How does a small protein grip a surface where oily side chains lie right beside charged ones? It has to cover the former without burying the latter unpaired. That was the problem posed by this site on a sulfurtransferase TusA family protein from Maribrevibacterium harenarium.

The target sequence was: MVMLQTELEYDLLVDAREDRCPMPLLKAKLALAKCQPGQIICLMATDEGSLQDVPRYLDMVSHRLLEQAMVEDCCYFLIEKGVA

The starting design was a helical minibinder of 93 residues: SPEEEREVRRVMRELEELIREIKKNPDKEDKRLMRKYYRVLYKVMRLVYRSKKFAKRASEIAFLLILLDDDLGDEKLIKEIMEVVEEVKKELQ

Structure prediction before any mutation:
Amino acid sequence: MVMLQTELEYDLLVDAREDRCPMPLLKAKLALAKCQPGQIICLMATDEGSLQDVPRYLDMVSHRLLEQAMVEDCCYFLIEKGVA
Amino acid sequence: SPEEEREVRRVMRELEELIREIKKNPDKEDKRLMRKYYRVLYKVMRLVYRSKKFAKRASEIAFLLILLDDDLGDEKLIKEIMEVVEEVKKELQ
């Protein structure tokens, strides 16, 4: 299946819209721990701190940020589980 | 407030104890260590909501702890955590 930029495809949704930083990151990390390499989570976060924390974390680990999009007041992160 | 500062001081003490235990045996397979790790992590995260004065430092400590979970033996991360802890302790004096 070919993923369109306006239609996000993922294996697991992590809804952290009501959480403050760094809880959205923790939830994403725990979800990724349950994933097989190559699987994709979609993290939904509204907390301003998460816009910084998620990329910071991903720069330090083997997971890959595939896409980051802001729709209204919610930021969506598509994150691919890495092999390490 | 005095109650807030007592809670922050207590959490910093528990965090210091956790860090000492991690340094002795950085083993993610140690279930008792990891239970204490998450207990302390959540207490630090709770300070983000309960302490306006220390919320930013609590958030940074929590972030660093989340990173440390990937490699408990990361001495650089441990040093960074303790630097923030010392900043908090100085403000509590």

Every structure and outcome here was computed, and none was checked by experiment.

At the start, the binder's second and third helices covered target P22, M23, L25 and L26, while its acidic side chains paired with target K29 and R56. Each mutant was made from the best design so far, the baseline, and compared with it.

## Mutant 1: E17G

Binder E17, in helix 1, had no steady contact with the target. From what the model said, E17G likely had little effect on binding, and the baseline stood. The glycine made no contact either, and binder I66 lost its packing against target K29 at no apparent cost.

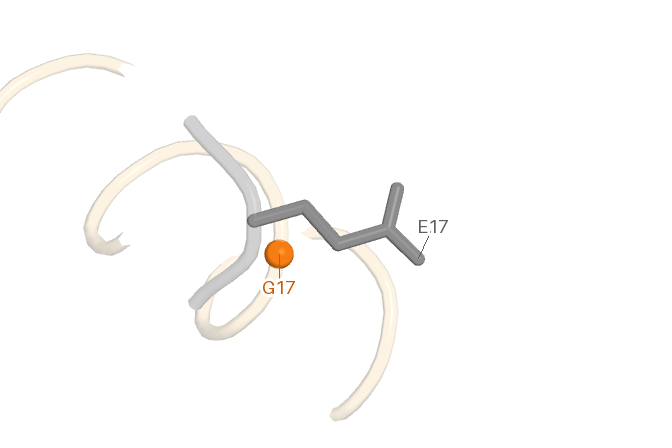
E17G, with the old side chain gray and the new residue orange; target residues, blue in close-ups, were too distant to draw. These views use one predicted model apiece and draw its polar contacts as dashes; the description keeps to bonds found in a majority of the models.

## Mutant 2: Y38W/L47I

In binder helix 2, Y38 only grazed target L26 and L30, and L47 had no steady partner. In the prediction, Y38W/L47I rendered the binder stickier toward the target, and it became the baseline.

W38 settled against target L26, while I47 made no contact. Binder F63 gained target P22, although binder L41 and M45 lost target L26, and binder Y42 lost target M23. The larger ring may have covered the leucine better, but neither mutation was tried alone.

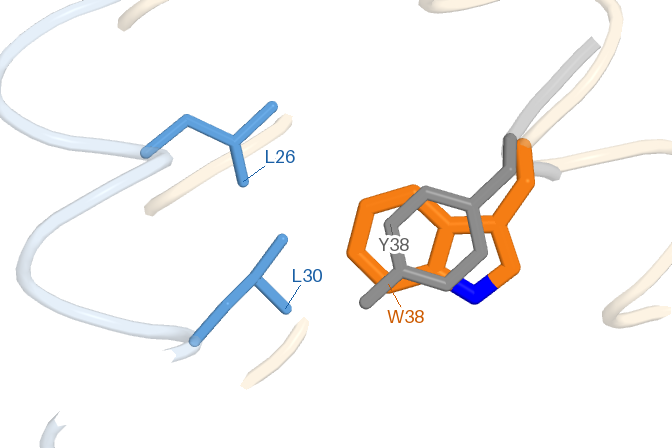
Y38W beside target L26 and L30.

## Mutant 3: E29D/A62L

Binder E29 lay in a loop without target contacts, while A62, in helix 3, rested on target P22. Binding-wise, the E29D/A62L variant was predicted to be impaired, and it was dropped. L62 still touched that proline, but binder M45 no longer did. Crowding by the leucine was plausible, though E29D could have contributed.

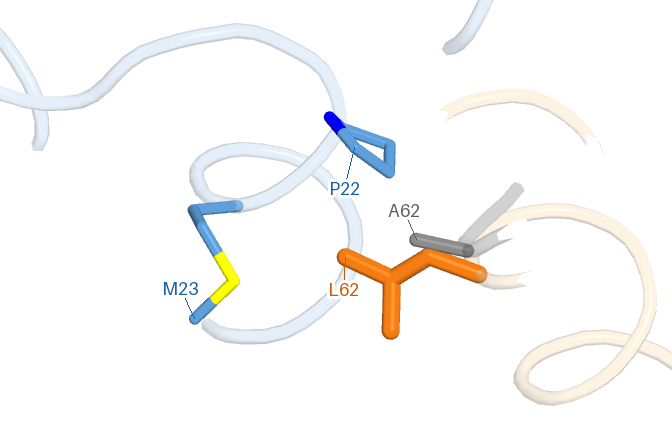
A62L beside target P22 and M23.

## Mutant 4: I66D

Binder I66, in helix 3, nestled against target P22, L25 and L26 and made a backbone hydrogen bond with target K29. The I66D variant was expected to lose a great deal of affinity and was rejected. The model could not place the binder reliably, perhaps because burying a carboxylate among oily residues is costly.

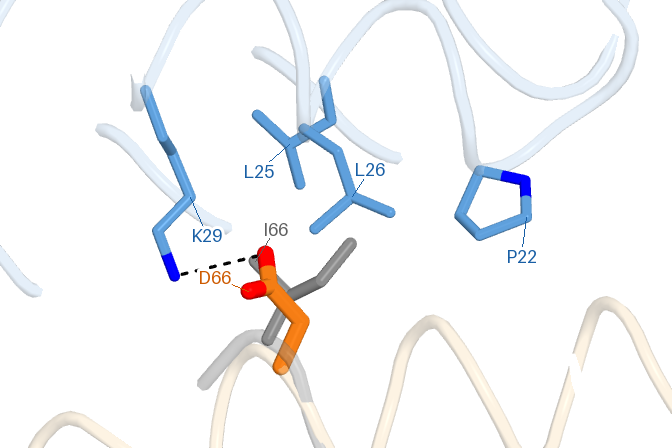
I66D with target P22, L25, L26 and K29.

## Mutant 5: E75K

Binder E75, in helix 4, had no lasting target contact. By the model's account, E75K likely left binding about the same, and it was not kept. The lysine found no partner either, so the reversed charge probably lay too far away to matter.

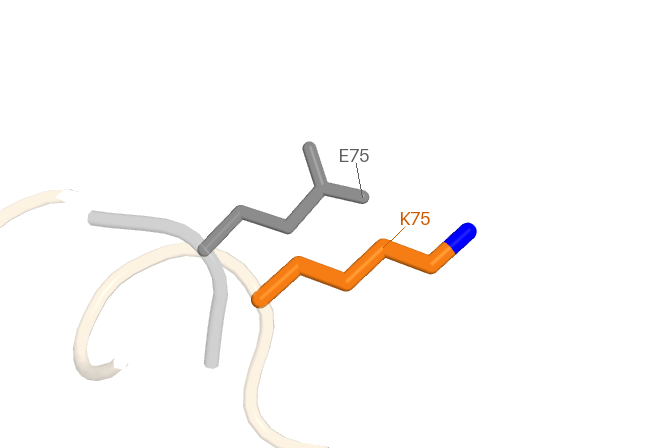
E75K, with no target residue near enough to draw.

## Mutant 6: I66V

This mutation trimmed one carbon from binder I66, which touched target P22, L25, L26 and K29. As modelled, I66V made the binder far less sticky, and the isoleucine stayed. Valine reached only target L26. Being hydrophobic was apparently not enough: the side chain also had to fill the space.

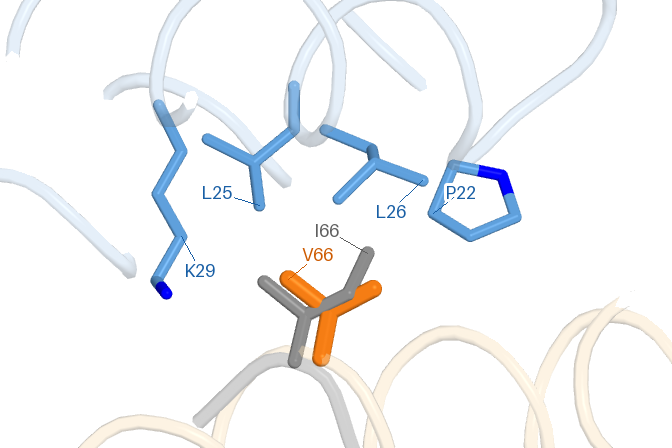
I66V with target P22, L25, L26 and K29.

## Mutant 7: D27N

Binder D27 sat in a loop with no steady target partner. In terms of predicted binding, the D27N variant was essentially unchanged, so the baseline held. The asparagine also made no contact, suggesting that this charge mattered little to the interface.

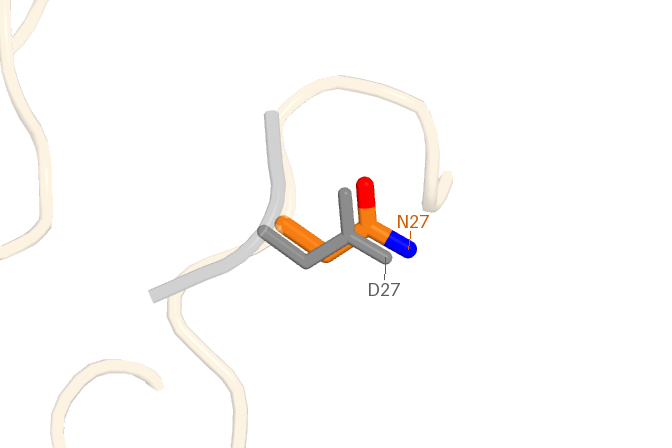
D27N, with no target residue within drawing range.

## Mutant 8: P26G

The neighbouring binder residue, P26, likewise lacked target contacts. The P26G variant was expected to keep roughly the baseline's affinity and was not carried forward. Glycine usually loosens a loop, but this one stayed off the target, which may explain the indifference.

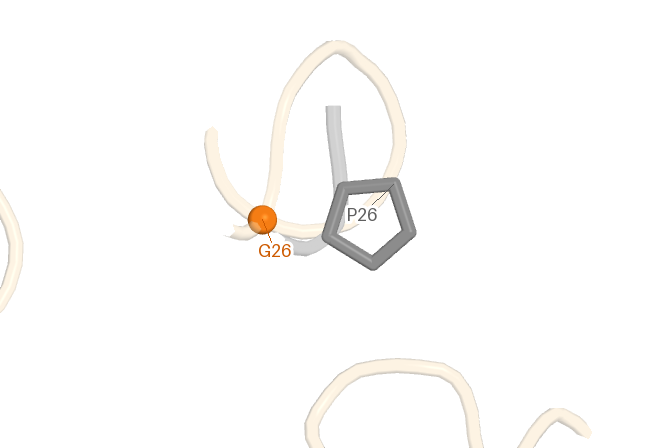
P26G, with no target residue close enough to show.

## Mutant 9: S59I/F63R

In binder helix 3, S59 hydrogen-bonded to the backbone of target C21, and F63 lay across target P22, L25, D53 and R56. From what the model said, S59I/F63R likely diminished binding sharply, and the pair was discarded.

I59 merely brushed target C21 and P22. R63 formed a salt bridge with target D53 but gave up the ring's other partners. Hydrogen bonds from binder V48 and Y49 to target R20 vanished, and binder D70 lost its bond to target Y57 while gaining contact with target V61. The new ion pair probably could not repay those losses, though the blame could not be divided between the mutations.

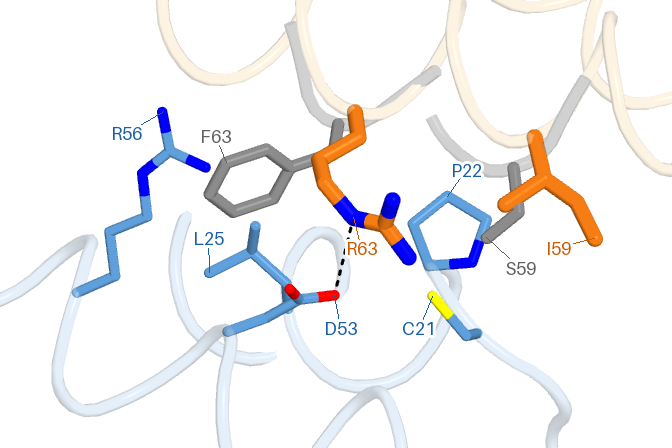
S59I/F63R with target C21, P22, L25, D53 and R56.

## Mutant 10: M45W

Binder M45, in helix 2, leaned on target P22 and M23. In the computed complex, M45W left the binder much less sticky, so the methionine remained. Tryptophan kept only target M23, and the backbone hydrogen bond between binder V48 and target R20 disappeared. A rigid ring may have been unable to follow a contour that flexible methionine fitted.

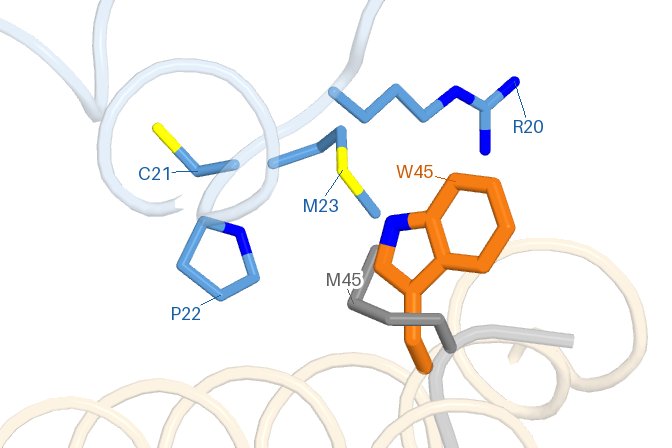
M45W with target R20, C21, P22 and M23.

## Mutant 11: I66Y

Here an aromatic ring replaced binder I66, the residue seated on target P22, L25 and L26. Binding-wise, the I66Y variant was predicted to be severely impaired and was set aside. No dependable arrangement of the complex emerged. Tyrosine was presumably too bulky for a spot that demanded a close fit.

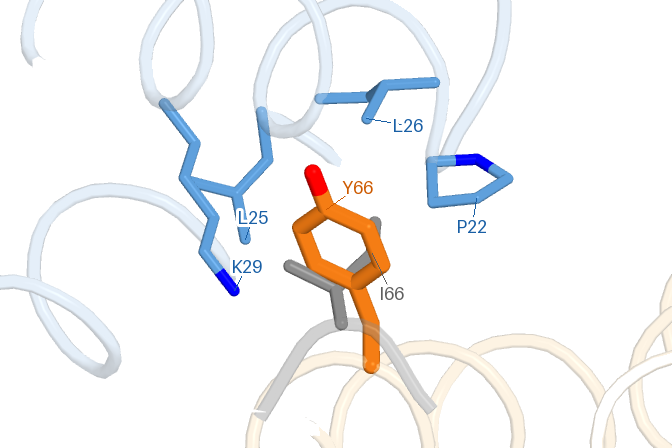
I66Y with target P22, L25, L26 and K29.

## Mutant 12: W38R

Binder W38 rested against target L26. The W38R variant was expected to retain about the baseline's affinity, and tryptophan stayed. Arginine made no steady contact, while binder E80 gained a salt bridge with target R56. Either that bridge compensated, or the ring had contributed little.

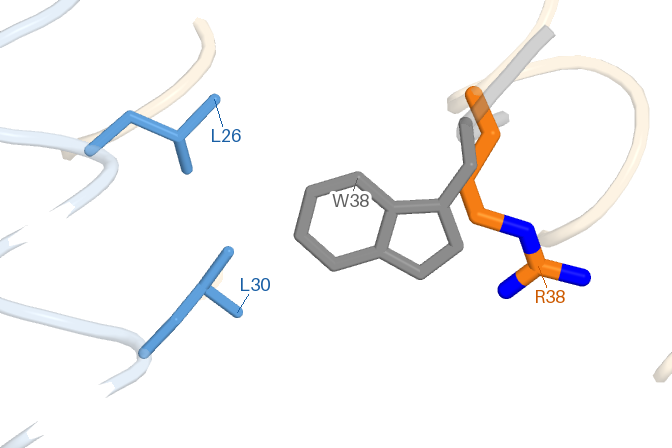
W38R beside target L26 and L30.

## Mutant 13: I66R

This mutation put a long, positive side chain where binder I66 met target P22, L25 and L26. According to the model, I66R likely weakened binding greatly, and it was rejected. The binder's placement became uncertain. Arginine probably fitted the oily patch poorly, and nearby target K29 may have repelled it.

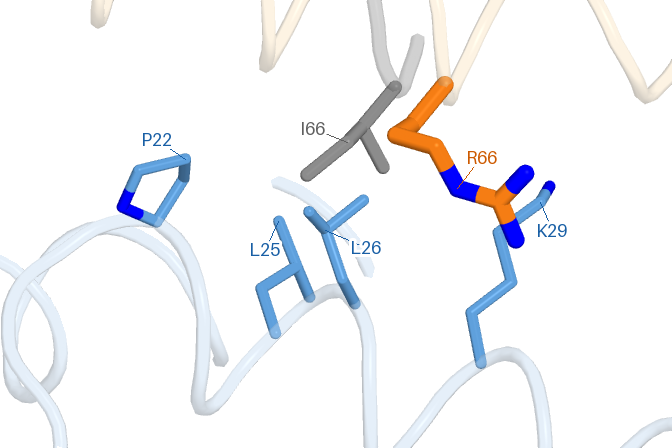
I66R with target P22, L25, L26 and K29.

## Mutant 14: Y37F

Binder Y37, in helix 2, had no steady hold on the target. In the prediction, Y37F rendered the binder stickier, and it joined Y38W/L47I in the baseline. Phenylalanine made no steady contact either, so the contacts did not explain why removing the hydroxyl helped.

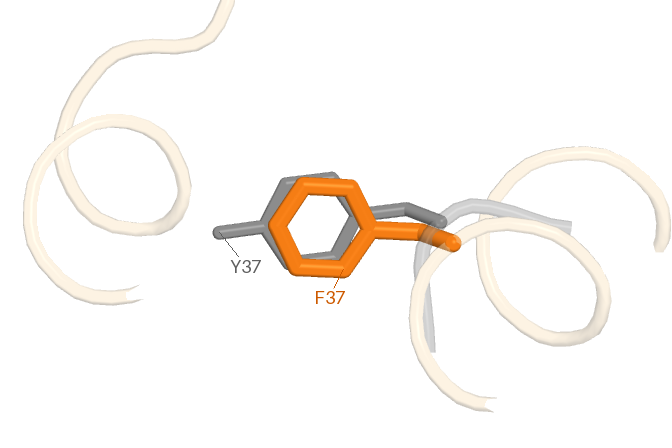
Y37F, with no target residue near enough to draw.

## Mutant 15: E60D

Binder E60, in helix 3, formed a salt bridge with target R56. For computed binding, the E60D variant was about unchanged, and glutamate stayed. The shorter aspartate lost the bridge, suggesting that this pair added little, as is common for charges exposed to water.

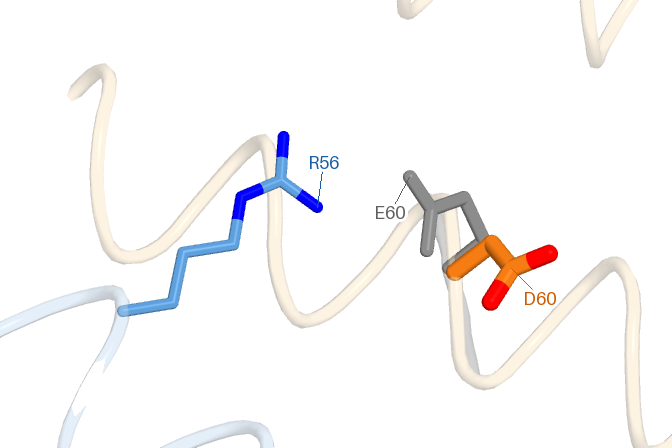
E60D beside target R56.

## Mutant 16: D70E

Binder D70, in helix 3, made a salt bridge with target K29 and a hydrogen bond with target Y57. The D70E variant was predicted to gain a great deal of affinity and became the baseline.

Glutamate kept both interactions and also packed against target Y57 and V61. Target R56 gained contact with binder L67 and a salt bridge with binder E80, while the backbone hydrogen bond between binder I66 and target K29 was lost. The extra methylene probably let the acid hold its polar partners while covering more surface.

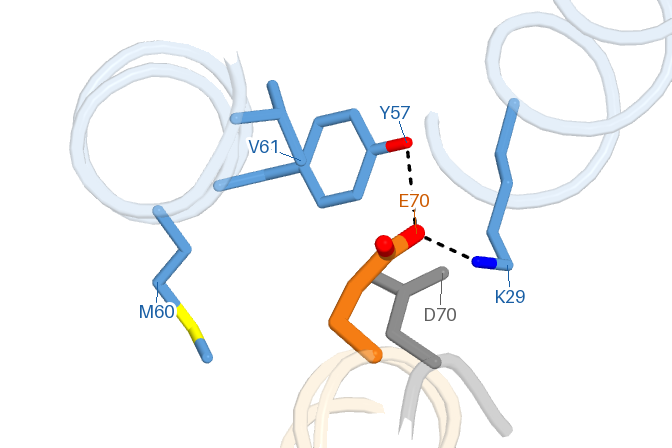
D70E with target K29, Y57, M60 and V61.

## What the target asked for

The best design carried Y37F/Y38W/L47I/D70E. It was predicted to bind far better than the starting design, and its interface was modelled with confidence.

Its sequence was: SPEEEREVRRVMRELEELIREIKKNPDKEDKRLMRKFWRVLYKVMRIVYRSKKFAKRASEIAFLLILLDEDLGDEKLIKEIMEVVEEVKKELQ

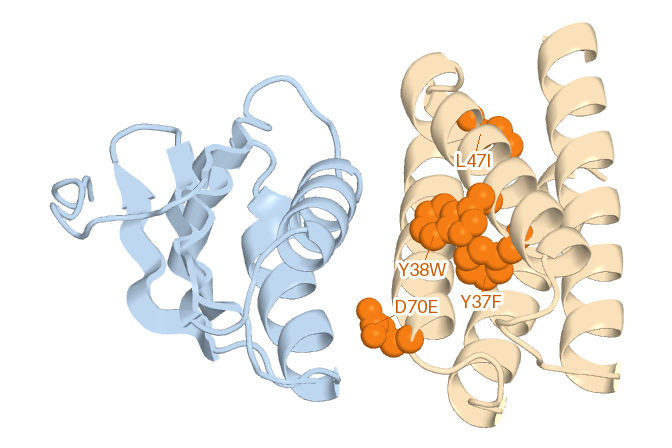
The final complex, with the target pale blue, the binder pale orange and the side chains changed from the start as orange spheres.

The predictions favored a closely fitted hydrophobic centre over target P22, M23, L25 and L26. Isoleucine suited binder position 66, where smaller, aromatic and charged replacements all fared far worse, and flexible methionine beat tryptophan at 45. Paired mutations suggested, less firmly, keeping a small residue at binder position 62, an aromatic ring at 63 and a hydrogen-bonding serine at 59.

Around that centre, the predictions favored glutamate at binder position 70, long enough to engage target K29, Y57 and V61 together. Binder positions 38 and 60 tolerated the further changes tried, as did most positions off the interface, though phenylalanine was preferred at 37. Above all, the predictions argued against adding charge or bulk to the hydrophobic centre, or leaving a gap in it.